Interviewer: The target is a SWIM zinc finger family protein from Desulfurococcus sp.: MDVKDTRLKLEEDASRGVEARSVLPLVYEHRFVRLKTPGDRDIWVYMGPRSDYVVIPGTYCSCMDFSVRVVSRSSYPYCKHLLGLEVALRRNLYRNLEVGESDAVGIVREILSQGFSRTLRRLLK

The starting antibody Fv, numbered sequentially along each chain, is: VH: QVQLQQSGTELVMPGASVKMSCKASGYTITDGPMHWVKQRPGQGLEWIGSIEPLFGFTSHNEKFKGKATLTVDESSSTAYMQLSSLTSEDSAVYFCSRQDSQSNVMAYWGQGTSVTVSS VL: DIVLTQSPAILSVSPGERVSFSCRASQNVSNFLHWYQQRTNESPRLIIKYASKLESGIPSRFSGSGSGTDFTLSINSVESEDIADYYCQQDKTLSRTFGGGTKLELK

Backbone model:
Amino acid sequence: MDVKDTRLKLEEDASRGVEARSVLPLVYEHRFVRLKTPGDRDIWVYMGPRSDYVVIPGTYCSCMDFSVRVVSRSSYPYCKHLLGLEVALRRNLYRNLEVGESDAVGIVREILSQGFSRTLRRLLK
Amino acid sequence: QVQLQQSGTELVMPGASVKMSCKASGYTITDGPMHWVKQRPGQGLEWIGSIEPLFGFTSHNEKFKGKATLTVDESSSTAYMQLSSLTSEDSAVYFCSRQDSQSNVMAYWGQGTSVTVSS
Amino acid sequence: DIVLTQSPAILSVSPGERVSFSCRASQNVSNFLHWYQQRTNESPRLIIKYASKLESGIPSRFSGSGSGTDFTLSINSVESEDIADYYCQQDKTLSRTFGGGTKLELK
Repeated sequence: MDVKDTRLKLEEDASRGVEARSVLPLVYEHRFVRLKTPGDRDIWVYMGPRSDYVVIPGTYCSCMDFSVRVVSRSSYPYCKHLLGLEVALRRNLYRNLEVGESDAVGIVREILSQGFSRTLRRLLK
Repeated sequence: QVQLQQSGTELVMPGASVKMSCKASGYTITDGPMHWVKQRPGQGLEWIGSIEPLFGFTSHNEKFKGKATLTVDESSSTAYMQLSSLTSEDSAVYFCSRQDSQSNVMAYWGQGTSVTVSS
Repeated sequence: DIVLTQSPAILSVSPGERVSFSCRASQNVSNFLHWYQQRTNESPRLIIKYASKLESGIPSRFSGSGSGTDFTLSINSVESEDIADYYCQQDKTLSRTFGGGTKLELK
């Protein structure tokens, strides 16, 4: 697949593609969270049952599928978390959490070092 | 304004099937899921399932798998539910309900279809 | 499936009294808990969403609170038009569930 067409494919699939079926459960189960920091900076997180991922819309996911299959092997145009977030954005189906800068950094560090954020769950209640 | 108009009362024999309708107006039926809810006389609300027509996604309460079949006809803006192998337990009012376009919340409700399964 | 337990089954109050409805979830549903009113022979009507947010067009005497597993709907001064059945409902999971309902009646 042409790398420059990857973003267009993601956007098309999120709006009407059959691939979106597989990610609708992630969206309807409220797994995407927007961390709203001071200064209106947004950080997006996928909350999984065992693993959390940092997601940059249309661009990046910290999951193993993104690093191996999308970046290293170029065998997929995107990971399911990128598609899921795109659907969540279009449907406005994501959680909003206002966080201080310290907590935002803490959540990202926990996800990137441990794959799971206890701080995120404590703050979401 | 969103409106959901349901089909009329059904009187049916045990063992038969019934197919009821929910006609949507005031929004595009593919903009989100349609839900179905059962209420037996004098009893509470029970979620049956939902259908997301744009992506062909359905989900069911486990109790209703094999009992209820959910479909949508986009050209007529109508959702359907078919109940099979009817018994007296299926005598109830059945509601359709629509999520608002920006949430998971069942905000819009039809008037209900009464089904009576005669002995 | 997540079980929602509403109590009591029936609340009998006089007009003007404060009343509270309880809903307990079998597991954590965060704030994905909504309240519906159903008057006799009518369809359910959404009154509170996300545990505490008042739906547009609902009188301010209605309020909701709670998070996680324990939730409360309150009416701070009951009026005759509030006579109805009240249901909590969760959508934390794909399989949505309703509580068994609480009937509000006037003495």

Designer: None of these binders has been made or tested, so every structure and binding effect is a prediction.

Interviewer: What does VL Leu94Phe do?

Designer: It is predicted to bind much more weakly. Leu94 rests against the target's Pro25, Tyr28 and Glu29, whereas the mutant has no reliable binding position. A rigid ring may be too bulky against this helix.

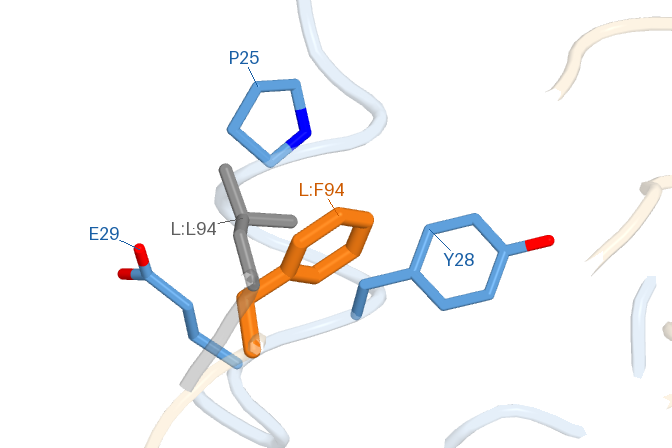
VL Leu94Phe near Pro25, Tyr28 and Glu29, with the old side chain gray, the new one orange and target residues blue. Throughout, dashed lines are the polar contacts of just the one model drawn; some don't hold up in repeat predictions, and the text doesn't count them.

Interviewer: What about VH Thr30Ser and Phe55Trp with VL Lys92Arg?

Designer: Together they are predicted to impair binding severely. VH Phe55 lies against the target's Ser15, Arg16, Ala20 and Leu24, while VH Thr30 only grazes target Arg91, and VL Lys92 target Glu29 and His30. The mutant cannot be placed with confidence. I suspect the larger tryptophan, but no swap is isolated.

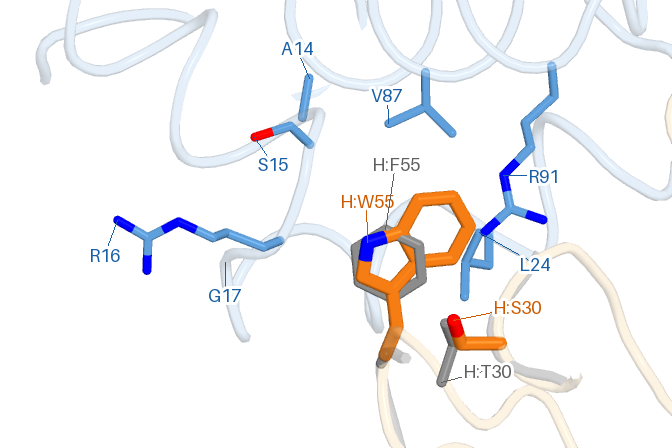
VH Phe55Trp and Thr30Ser overlaid on the earlier pose, near Ser15, Arg16, Leu24 and Arg91.

Interviewer: And VH Gly56Asp and Asn104His with VL Lys92Arg?

Designer: This mutant is predicted to bind more tightly and becomes the running best, with all three swaps carried forward. VH Asp56 forms a salt bridge with the target's Arg21, which glycine hardly reached. VH Asn104 hydrogen-bonded to target His30 and the Tyr28 backbone; histidine instead bonds to the backbone of Arg91 and Asn92 and leans on Leu93. VL Arg92 bonds to the target's Glu29 backbone, though it sits near the similarly charged Arg95. The salt bridge is a plausible benefit, but the credit belongs to the set.

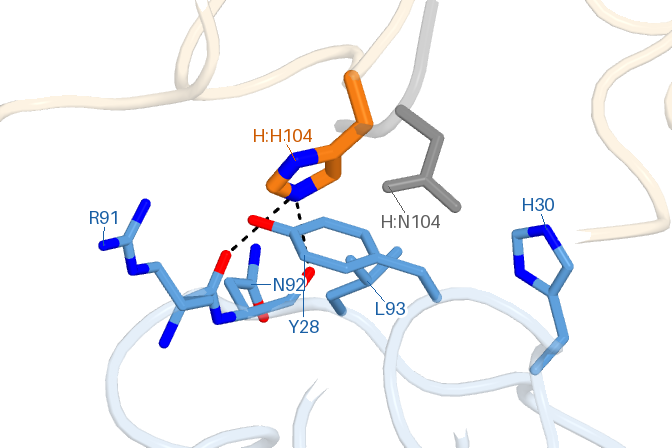
VH Asn104His among Tyr28, His30, Arg91, Asn92 and Leu93.

Interviewer: How does VH Phe55Ile compare with that running best?

Designer: Much weaker binding is predicted. Phe55 covers the target's Ala14, Ser15, Arg16, Ala20 and Leu24, and its backbone bonds to Arg21. With isoleucine, no dependable arrangement emerges. Being hydrophobic is apparently not enough here; the flat ring probably matters.

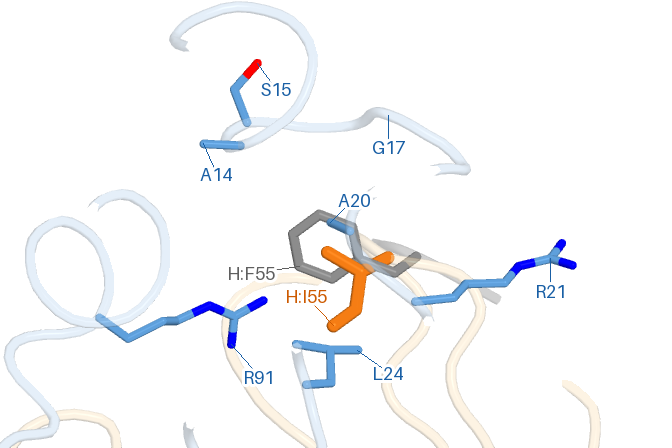
VH Phe55Ile overlaid on the earlier pose, near Ala14, Ser15, Ala20, Arg21 and Leu24.

Interviewer: What happens with VH Glu52Trp?

Designer: The swap is predicted to impair binding heavily, leaving the complex uncertain. Glu52 touches the target's Leu24, hydrogen-bonds to Tyr28 and forms a salt bridge with Arg91. Tryptophan removes the negative charge and adds bulk, and either could disrupt that network.

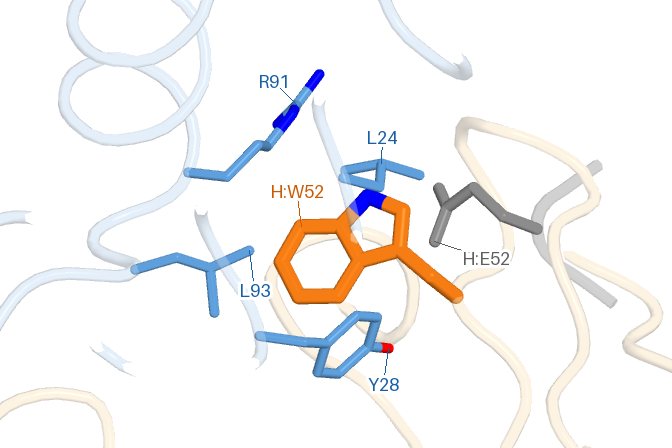
VH Glu52Trp beside Leu24, Tyr28, Arg91 and Leu93.

Interviewer: Suppose VH takes Gly32Gln, Pro33Arg and His104Asn together?

Designer: That combination is predicted to bind far more weakly. VH Gln32 makes no lasting contact where glycine skimmed target Arg91, and VH Arg33 meets target Tyr28 as proline did. VH Asn104 recovers its bonds to the target's Tyr28 and His30 in place of histidine's to Arg91 and Asn92. The VH Asp31 backbone also loses its bond to Arg91. Larger residues may distort CDR-H1, but the swaps cannot be separated.

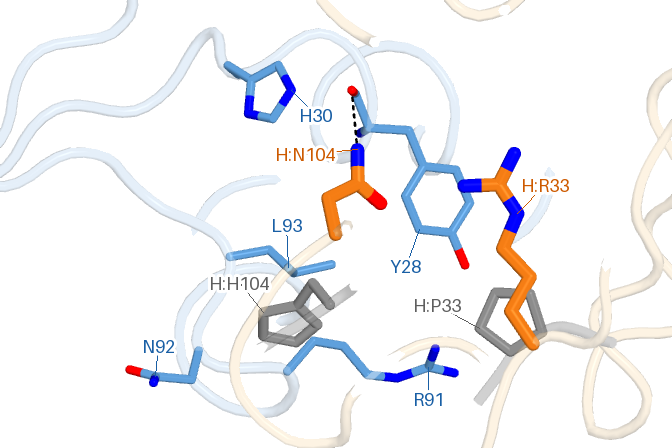
VH His104Asn and Pro33Arg with Tyr28, His30, Arg91, Asn92 and Leu93.

Interviewer: What about VH Thr30Phe alone?

Designer: Binding is predicted to be much weaker. Threonine and phenylalanine both just brush the target's Arg91, so the contacts do not explain the loss.

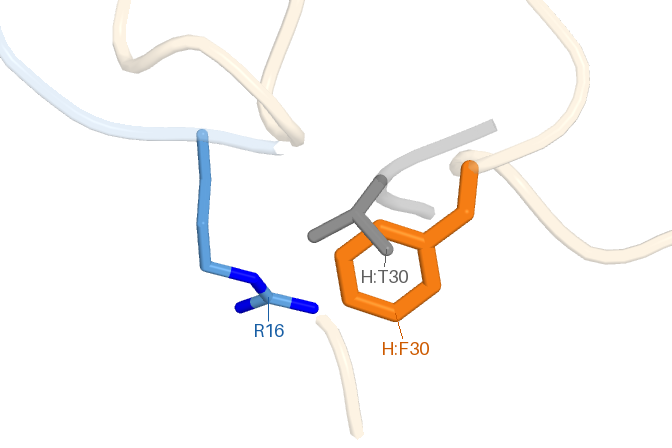
VH Thr30Phe shown with the target's Arg16.

Interviewer: And VH Asp56Lys?

Designer: Reversing that charge is predicted to impair binding greatly. The salt bridge to the target's Arg21 disappears, and lysine makes only glancing contact. VH Glu52 gains contact with target Tyr28, but VH Asp31 loses its backbone bond to target Arg91. A positive side chain beside Arg21 is probably repelled, which supports having an acid here.

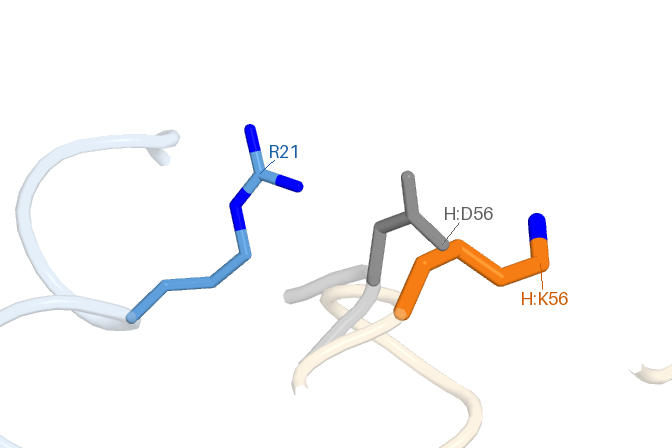
VH Asp56Lys next to the target's Arg21.

Interviewer: How does VL Leu94Arg fare?

Designer: It is predicted to bind far more weakly. Leucine nestles against the target's Pro25 and Tyr28, while the arginine mutant finds no convincing fit. As with phenylalanine, the larger side chain may not be accommodated, and charge could be an added cost on this mostly nonpolar patch.

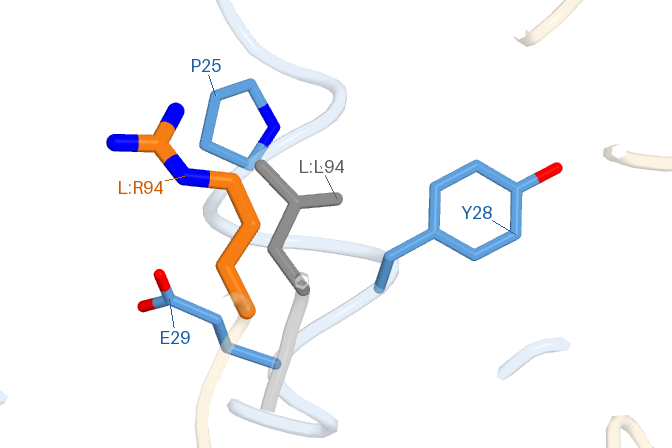
VL Leu94Arg near Pro25, Tyr28 and Glu29.

Interviewer: What comes of VH Phe55Ser with VL Thr93Ala and Leu94Met?

Designer: The prediction is much weaker binding, with no trustworthy placement. Serine removes the VH ring that spans target residues from Ala14 to Leu24, and methionine replaces the VL leucine on target Pro25 and Tyr28. VL Thr93 had only marginal contact with target Glu29. Two sensitive positions change at once, so I cannot judge methionine by itself.

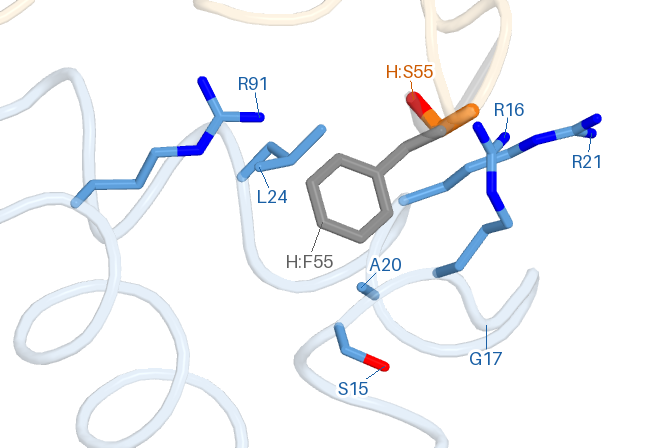
VH Phe55Ser overlaid on the earlier pose, near Ser15, Arg16, Ala20, Arg21 and Leu24.

Interviewer: What does VH Gly32Ala do?

Designer: It is predicted to improve binding, and it joins the running best. Glycine grazed the target's Arg91 and alanine holds no persistent contact, so the effect looks indirect. VH Gln102 now settles against target Asn92, bonding to it and to the Arg90 backbone. Meanwhile, VH Asp31 and His104 lose their bonds to target Arg91, and VH Pro33 leaves target Tyr28. Alanine restricts the backbone with little added bulk, which may reposition the loops favorably.

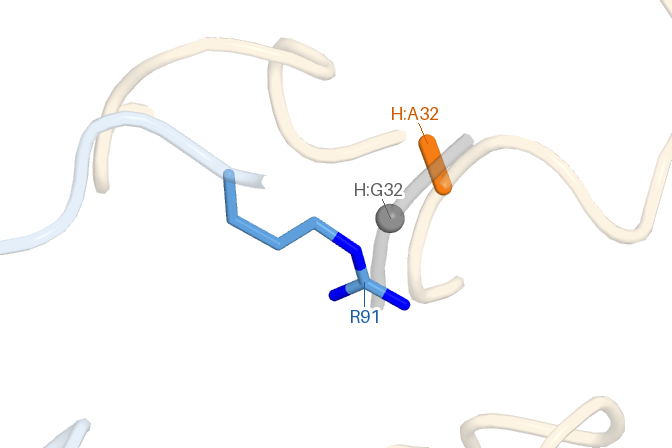
VH Gly32Ala shown with the target's Arg91.

Interviewer: With alanine in place, what about VH His104Thr?

Designer: Predicted binding is essentially unchanged, so the running best keeps histidine. Its ring now lies against the target's Tyr28, His30 and Leu93, which the smaller threonine scarcely reaches. That packing seems to contribute little.

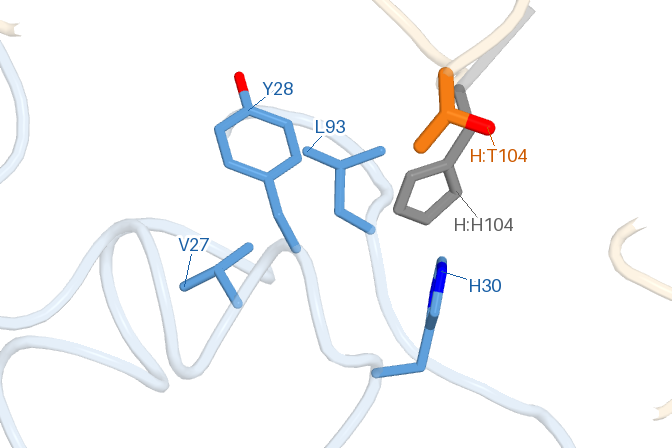
VH His104Thr among Val27, Tyr28, His30 and Leu93.

Interviewer: And VH Phe55Trp and Phe57Ile with VL Asn28Tyr?

Designer: These are predicted to impair binding sharply, and the mutant's position on the target is unresolved. Besides VH Phe55, it gives up VH Phe57, which rests on the target's Arg21, Leu24 and Pro25. VL Asn28 only skirted target Lys125. Both mutants containing Trp55 fare badly, which casts suspicion on tryptophan without isolating it.

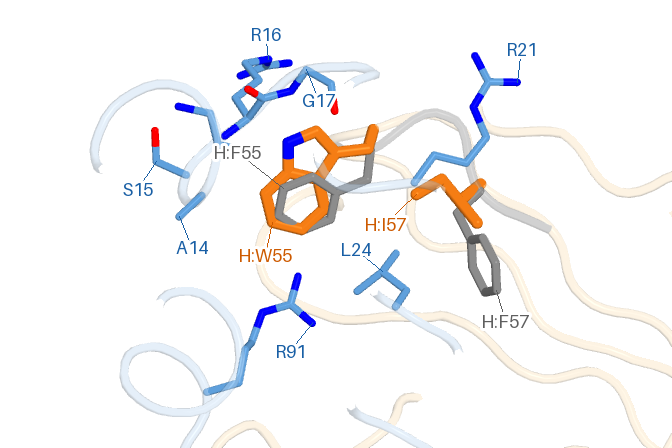
VH Phe55Trp and Phe57Ile overlaid on the earlier pose, near Ala14, Ser15, Arg16, Arg21 and Leu24.

Interviewer: What if VL Arg92Lys restores the original residue?

Designer: It is predicted to bind about as tightly, and arginine stays. Lysine gives up the bond to the target's Glu29 backbone and only brushes Tyr28, Glu29 and His30. VL Ser30 loses its bond to target Arg95, while VH Phe57 gains contact with target Tyr28. Arginine's bond appears dispensable, or offset by its nearness to Arg95.

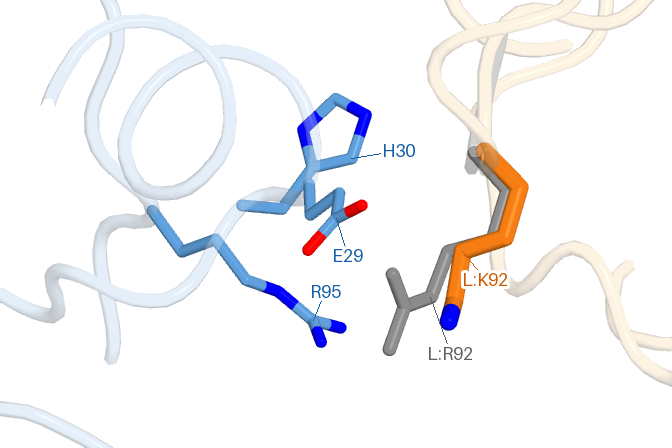
VL Arg92Lys near Glu29, His30 and Arg95.

Interviewer: Which design comes out best overall?

Designer: The one carrying VH Gly32Ala, Gly56Asp and Asn104His with VL Lys92Arg. It is predicted to bind much more tightly than the start, with a confidently modelled interface: VH: QVQLQQSGTELVMPGASVKMSCKASGYTITDAPMHWVKQRPGQGLEWIGSIEPLFDFTSHNEKFKGKATLTVDESSSTAYMQLSSLTSEDSAVYFCSRQDSQSHVMAYWGQGTSVTVSS VL: DIVLTQSPAILSVSPGERVSFSCRASQNVSNFLHWYQQRTNESPRLIIKYASKLESGIPSRFSGSGSGTDFTLSINSVESEDIADYYCQQDRTLSRTFGGGTKLELK

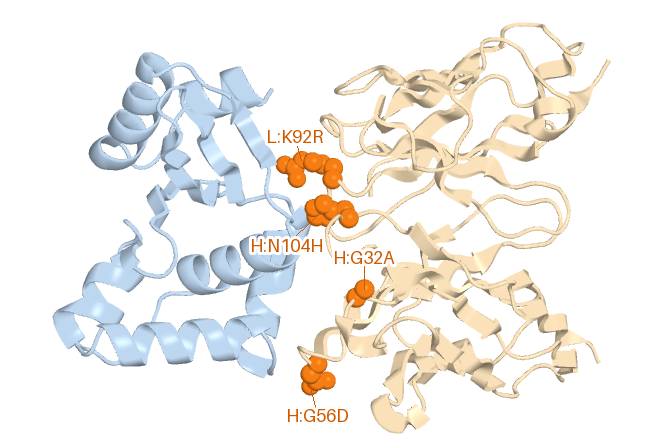
The final complex, with the target pale blue, the binder pale orange and side chains that differ from the start as orange spheres.

Interviewer: What does this target want from a binder?

Designer: The predictions favor acids facing its arginines: VH Glu52 at Arg91 and VH Asp56 at Arg21. VH Glu74 also pairs with target Arg16 in the final model, though it is never varied. They favor phenylalanine at VH 55, across the target's Ala14, Ser15, Arg16, Ala20 and Leu24, and leucine at VL 94, against Pro25 and Tyr28. VH Phe57 extends the nonpolar contact, but is never changed alone.

A small alanine is preferred at VH 32, apparently helping the polar VH Gln102 reach the target's Arg90 and Asn92. There is more freedom at VH 104, where histidine or threonine serves, and at VL 92, where arginine or lysine does. The predictions argue against a positive charge at VH 56, bulky aromatics at VH 30 or 52, larger side chains at VL 94, and giving up the phenylalanine ring at VH 55.